A tryptophan lies at the middle of this site, on a helical surface of leucines, valines and other aromatic residues, with charged side chains at its edges. It belongs to a Nocardioides protein annotated as a WXG100 family type VII secretion target, and the binder set against it is a minibinder of 76 residues.

Target sequence: MTLQAELAALDRASQQIGQIRAGLVDEHTTLKTQVDDLLDARWSGEAAEQFRTAWTQWCQGMSDVLSGLGLESAAIAATRAELAGTDRDRADAAQALHQRLTDRLG

Starting binder: MTNSEKKAYLEDLIKVLETQESMDDKIAALGSLPPIVRAGQKQFQAALDIQAKVVDEQLAEAKAKLAALGDTEADN

Modelled complex:
Amino acid sequence: MTLQAELAALDRASQQIGQIRAGLVDEHTTLKTQVDDLLDARWSGEAAEQFRTAWTQWCQGMSDVLSGLGLESAAIAATRAELAGTDRDRADAAQALHQRLTDRLG
Amino acid sequence: MTNSEKKAYLEDLIKVLETQESMDDKIAALGSLPPIVRAGQKQFQAALDIQAKVVDEQLAEAKAKLAALGDTEADN
Repeated sequence: MTLQAELAALDRASQQIGQIRAGLVDEHTTLKTQVDDLLDARWSGEAAEQFRTAWTQWCQGMSDVLSGLGLESAAIAATRAELAGTDRDRADAAQALHQRLTDRLG
Repeated sequence: MTNSEKKAYLEDLIKVLETQESMDDKIAALGSLPPIVRAGQKQFQAALDIQAKVVDEQLAEAKAKLAALGDTEADN
């Protein structure tokens, strides 16, 4: 796999993670609106209170998942930057060698 | 509450509970992603287990109540 193919694969992975995160955010927002509507005026009693308790914990867990996706995206960006920097170092070394060889032959 | 209003409430509750299950399935599918996302999923797992039990019980009850209302409305 070429360097450009590796960088492109990292970019695709970052984009895929972003799309997954955005979709989860959208669905969670919609679900929360629906849950709040039910619990505010329409659903009451012991079952509703058990659901509310579990729902609160679920929302905290969702926040943790979304944070984890954000951390993964940042890790991919760091890997991409490191790989791109290493390529520049290799290019600089090759040019320096080429210049030394040109000087000897010239 | 009229039977029509009870039906609308039960349909909305079922939709919310089914949407919750769909999101849980999507979160479980993240287990094929890198370990950092799976670590976040593990922190979520205890909440998923508790919520899934409540959702299963309430979904079954809501569907039974909705079916009973359908029979009553058909007689009416």

All structures and binding outcomes here come from a structure prediction model, and none has been measured.

The tryptophan is target W58, and both binder helices reach it: the first through Q20, M23 and D24, the second through F44 and Q51. Toward one end of the interface, binder Y9, D12 and L13 face a patch formed by target L38, R42 and W43. At the other, the loop between the binder helices passes target L69 and E72. Each trial is compared with the reference, meaning the best design so far, which is initially the starting binder.

Trial 1, K26R+Q43N+V55D, ranks far worse. In the reference, binder K26 lies against target L24 and forms a salt bridge with E27, while binder Q43 and V55, on the second helix, only graze target D64 and F51. The variant cannot be placed reliably, so there are no new contacts to read. A carboxylate beside the ring of target F51 is a plausible liability, but the changes cannot be separated.

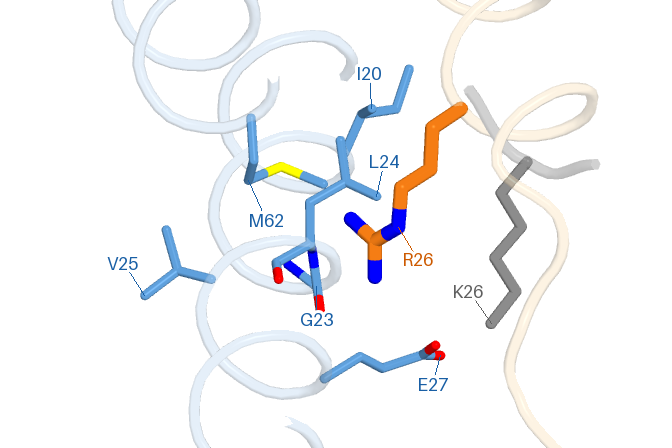
K26R, laid onto the reference pose near target L24, E27 and M62, with the old side chain gray, the new one orange and target residues blue. Here and below, any dashes link polar atoms that lie close in one sampled model; the text counts only contacts that most of the models share.

Trial 2 makes L13V+K26Y+Q43L and is predicted to be very damaging. Valine shortens binder L13, which rests on target W43, tyrosine removes the charge paired with target E27, and leucine puts a nonpolar group near target D64. Any of these could matter, and again no dependable pose emerges.

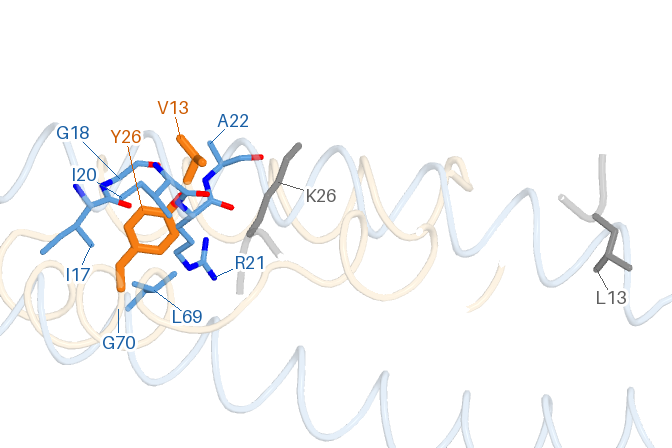
K26Y and L13V, laid onto the reference pose, with target I17, I20, R21 and L69.

In trial 3, L33N is predicted to be tolerated, ranking about level, and is not kept. This binder loop leucine only brushes target L69, and asparagine finds no lasting partner, while binder F44 picks up target M62. There was probably little to lose here.

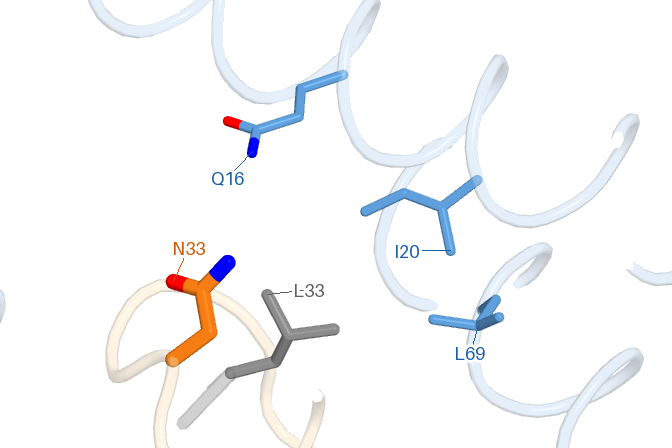
L33N beside target Q16, I20 and L69.

Trial 4 changes the next residue, P34Y, and is expected to hurt badly. The proline sits against target E72, whereas the tyrosine variant has no trustworthy placement. Proline restricts the backbone, so the loop may need that stiffness, or it may lack room for a large ring.

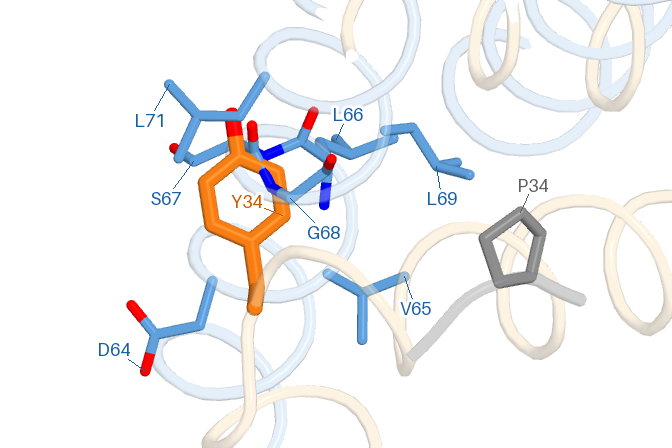
P34Y, laid onto the reference pose near target V65, G68 and L69.

Y9L, in trial 5, ranks better and becomes the reference. The tyrosine, early in the first binder helix, touches target L38, R42 and W43. Leucine keeps only W43, and binder V16 also lets go of target L38. The contacts alone do not explain the gain, though a compact aliphatic side chain may settle more easily against the indole.

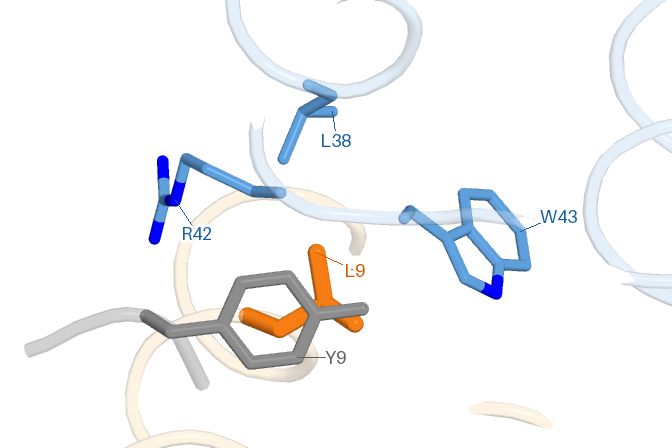
Y9L with target L38, R42 and W43.

Trial 6 puts L9R at the same position and ranks far worse. Leucine's contact with target W43 gives way to a complex that cannot be modelled with confidence. A likely reason is that arginine replaces a hydrophobic contact with a positive charge close to target R42.

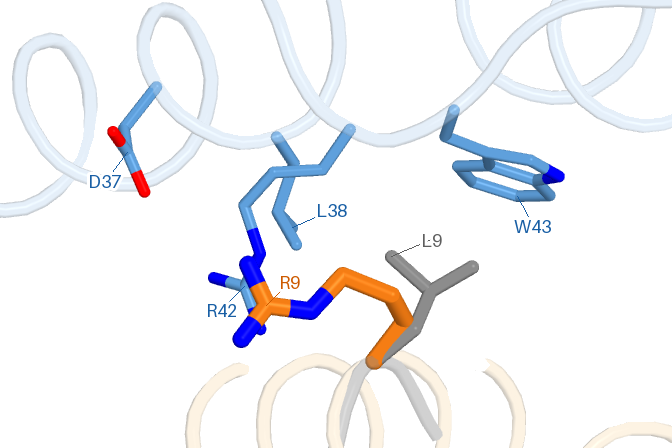
L9R, laid onto the reference pose near target D37, L38, R42 and W43.

With V54I, trial 7 ranks about the same, and the reference stands. In the Y9L design this second-helix valine just skims target A54, and isoleucine makes no consistent contact. The extra methyl group seems to find nothing to cover.

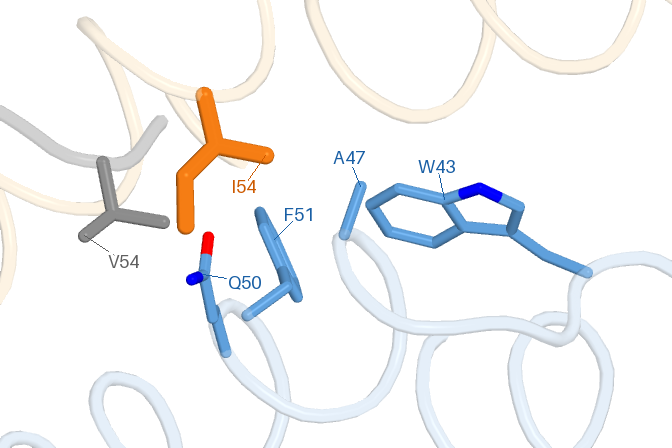
V54I near target W43, A47, Q50 and F51, with the old binder laid onto the new pose.

Trial 8 combines I27L+Q51F+Q58W and is predicted to be strongly damaging. Binder residue 27 keeps target V65 but trades M62 for L24. Binder F51 lies on target W58, as the glutamine did, and the new tryptophan presses against target F51 and A54, which its predecessor hardly reached. These contacts look reasonable and leave the loss unexplained, although the added aromatic bulk may be hard to accommodate.

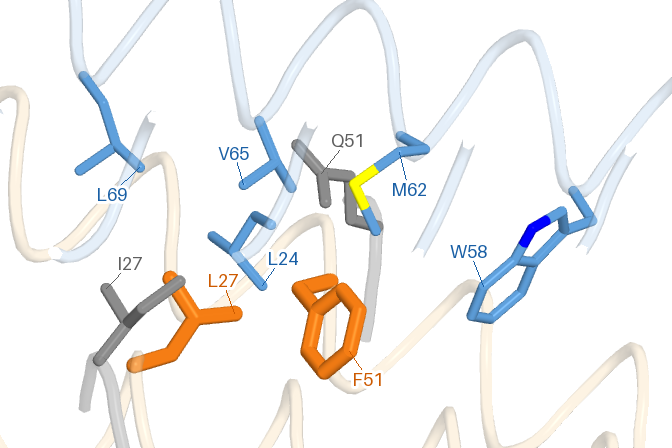
Q51F and I27L among target L24, W58, M62 and V65, with the old binder laid onto the new pose.

A8L+D12V+D24L, trial 9, ranks worse. Target R42 loses both its hydrogen bond to the backbone of binder A8 and its salt bridge with binder D12. The new L8 scarcely reaches that arginine, and V12 turns to target L38. Binder L24 replaces a hydrogen bond to target W58 with nonpolar contact, and the pose moves. The lost polar interactions may be the cost, but no single change is isolated.

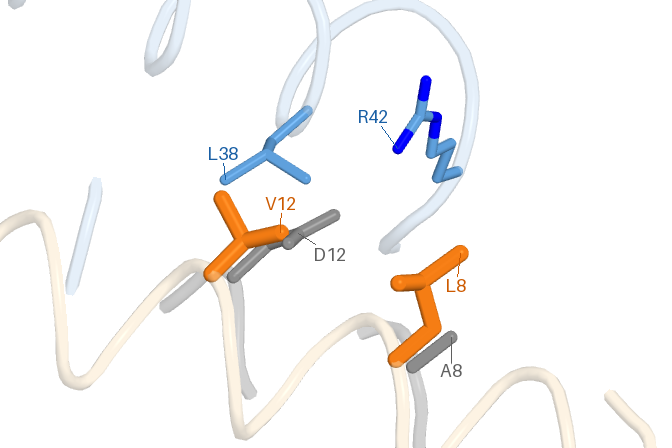
D12V and A8L beside target L38 and R42.

Trial 10, L33N+V37L+Q51L, is expected to hurt a great deal. Binder L51 spreads beyond the glutamine's contact with target W58 onto F51, A54 and W55. However, binder residue 37 leaves target I17 and only grazes V65, and N33 has no stable partner. The binder shifts, its L13 coming off target F51 and its V16 off target L31 and V35. Since L33N alone was tolerated earlier, suspicion falls on the other changes.

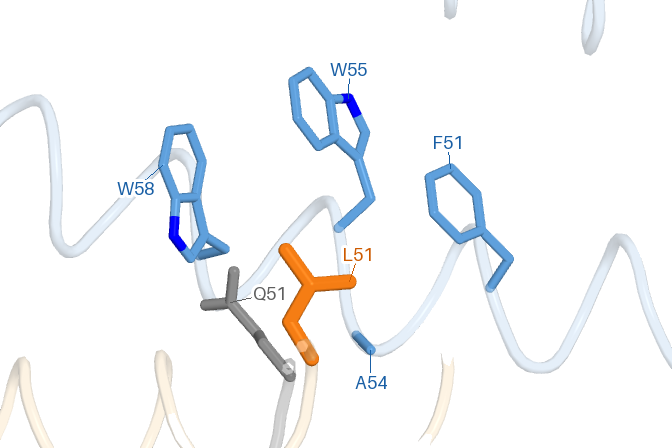
Q51L with target F51, A54, W55 and W58, the old binder laid onto the new pose.

Trial 11 makes D12N alone, and it ranks far worse. Asparagine is nearly the same shape as aspartate but is neutral, so the salt bridge to target R42 disappears, leaving a faint touch on L38. Far along the helix, binder L30 also loses target L69. So large a penalty for so small a change suggests that the charge itself matters, in keeping with trial 9.

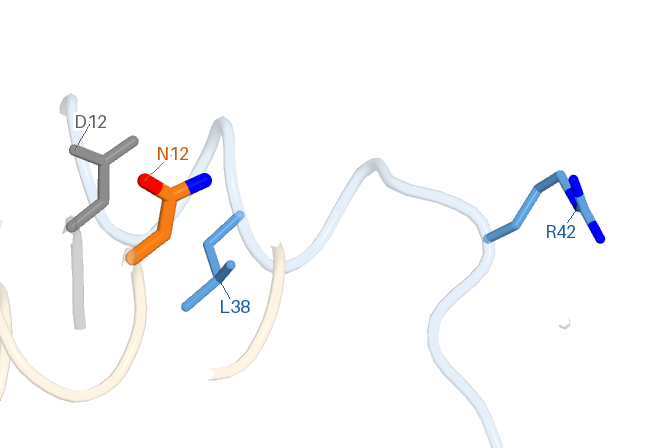
D12N beside target L38 and R42.

In trial 12, A8R+Q20L+L48W is predicted to be severely damaging. Binder L20 retains the glutamine's contacts with target W55 and W58 and adds L31 and F51. Against that, binder R8 loses the backbone hydrogen bond to target R42 and brings a like charge near it, while W48 gives up the leucine's contact with target V65 and finds no replacement. Those losses may mask whatever Q20L does alone.

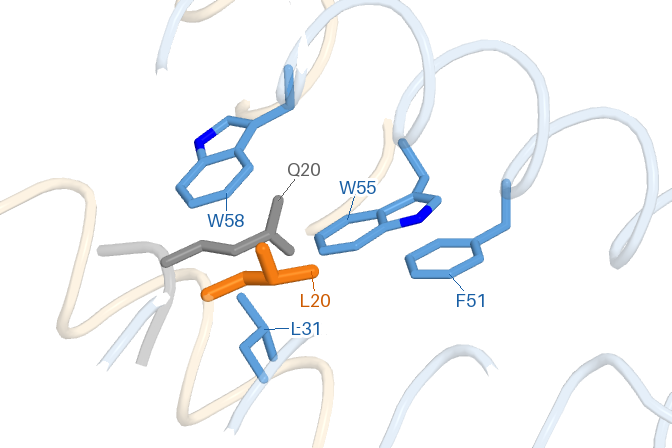
Q20L among target L31, F51, W55 and W58.

M23Y, in trial 13, ranks far worse. The binder methionine fits among target L24, E27, H28, W58 and M62, of which tyrosine keeps only L24 and M62. The pose changes, and binder V16 and T19 both leave target L31. A flexible chain can probably follow this uneven surface where a rigid ring cannot.

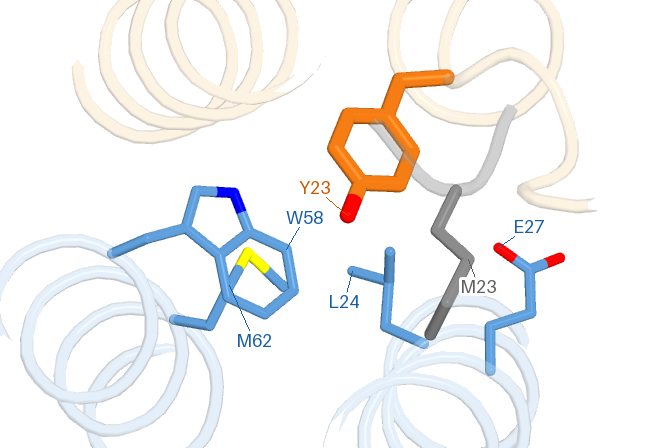
M23Y near target L24, E27, W58 and M62, with the old binder laid onto the new pose.

Trial 14, T19V+D24M+F44L, is predicted to be highly advantageous, and all three changes join Y9L in the reference. Binder V19 stays on target L31, with a methyl in place of the hydroxyl. Binder M24 lies against target W58 instead of hydrogen bonding to it. Where binder F44 touched target V65, leucine meets W58, G61 and M62, and the glycine's lack of a side chain plausibly lets it sit close.

The binder also resettles, its V37 gaining target V65 and G68 while its M23 and Q51 leave target W58. Closer nonpolar packing around the tryptophan is an attractive explanation, but the credit belongs to the set, particularly as a hydrophobic residue at binder position 24 was also part of the loss in trial 9.

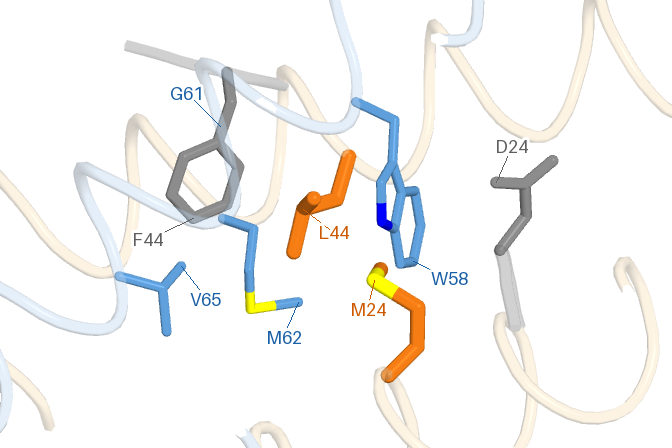
F44L and D24M with target W58, G61, M62 and V65, the old binder laid onto the new pose.

In trial 15, L9V is predicted to be tolerated, with no real change in rank, so leucine stays. Valine keeps target W43 and adds L38 and R42, much as the original tyrosine did. This suggests that compact aliphatic character matters more here than how many neighbours are touched.

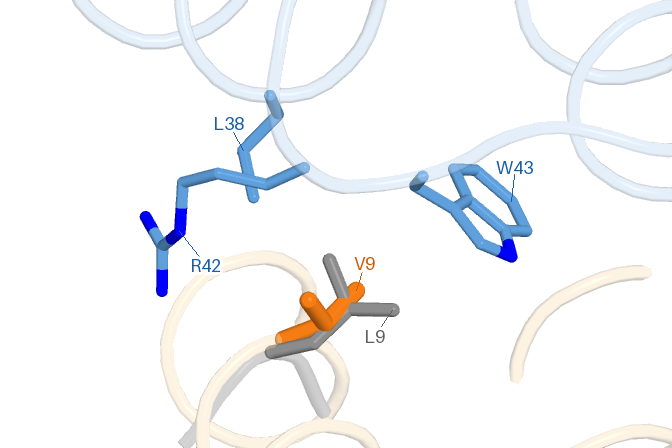
L9V with target L38, R42 and W43.

Trial 16, L44Y, is expected to hurt severely. The side chain leaves target W58, G61 and M62 for V65, G68 and L69, and hydrogen bonds to E72. As the pose shifts, binder P34 loses target E72 and binder V37 loses target V65. The ring appears to take over surface that those residues were using, and its hydrogen bond does not compensate.

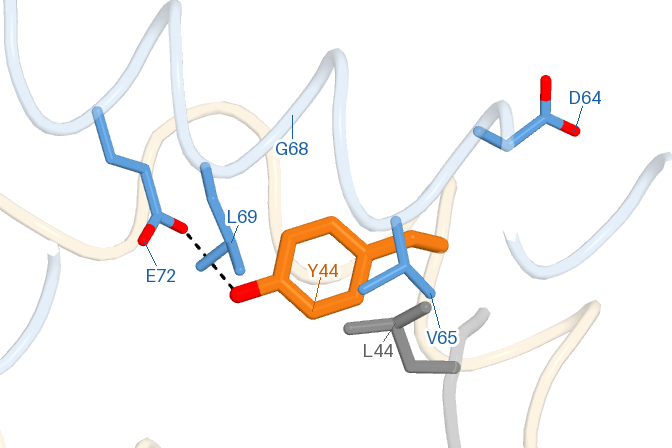
L44Y near target V65, G68, L69 and E72, with the old binder laid onto the new pose.

L44Q, in trial 17, ranks worse. Glutamine also leaves the patch around target G61 and touches only V65. The binder moves, again breaking those P34 and V37 contacts and pulling its Q20 off target L31. As glutamine is close to leucine in size, its polarity is the likelier problem.

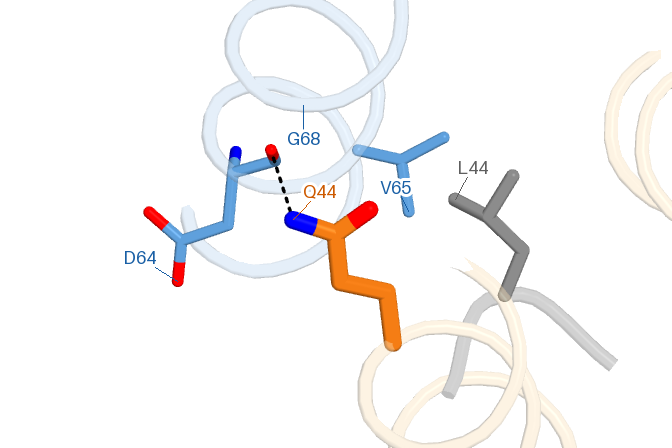
L44Q near target D64, V65 and G68, with the old binder laid onto the new pose.

The best design overall is the one from trial 14, carrying Y9L+T19V+D24M+F44L. It ranks far better than the start, and its interface is predicted with confidence.

Final binder: MTNSEKKALLEDLIKVLEVQESMMDKIAALGSLPPIVRAGQKQLQAALDIQAKVVDEQLAEAKAKLAALGDTEADN

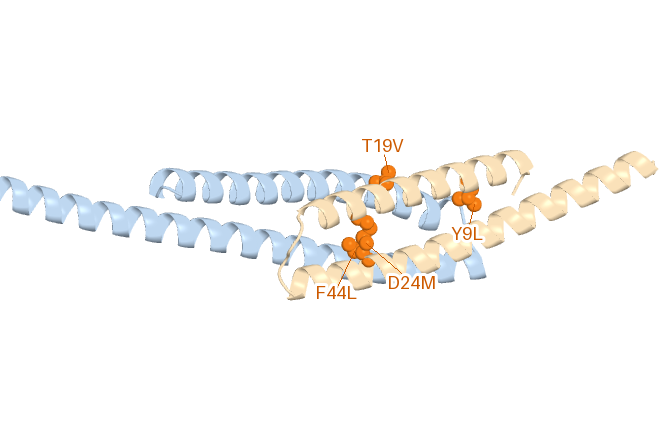
The final complex, target pale blue and binder pale orange, with the side chains from Y9L+T19V+D24M+F44L as orange spheres.

For this target, the predictions favor a binder that surrounds target W58 and its neighbours with medium-sized, largely nonpolar side chains. Leucine is preferred at binder position 44, over target G61 and M62, and came together with methionine at 24 and valine at 19. Methionine suits binder position 23, among target L24, E27, H28 and M62, and leucine or valine suits position 9, against target W43. Binder L13, V16, I27, L30 and V37 extend the modelled hydrophobic face, though none was changed alone. At the edges, the predictions favor keeping aspartate at binder position 12, opposite target R42, and proline at 34 in the loop. The salt bridge from binder K26 to target E27 also persists, but was altered only in combinations.

The changes to avoid are tyrosine at binder positions 23, 34 or 44, glutamine at 44, arginine at 9 and loss of the negative charge at 12. Combinations that add large aromatics to the second binder helix also rank poorly, even where the new rings make contact. Fit and charge pairing appear to count for more in predicted binding than added bulk.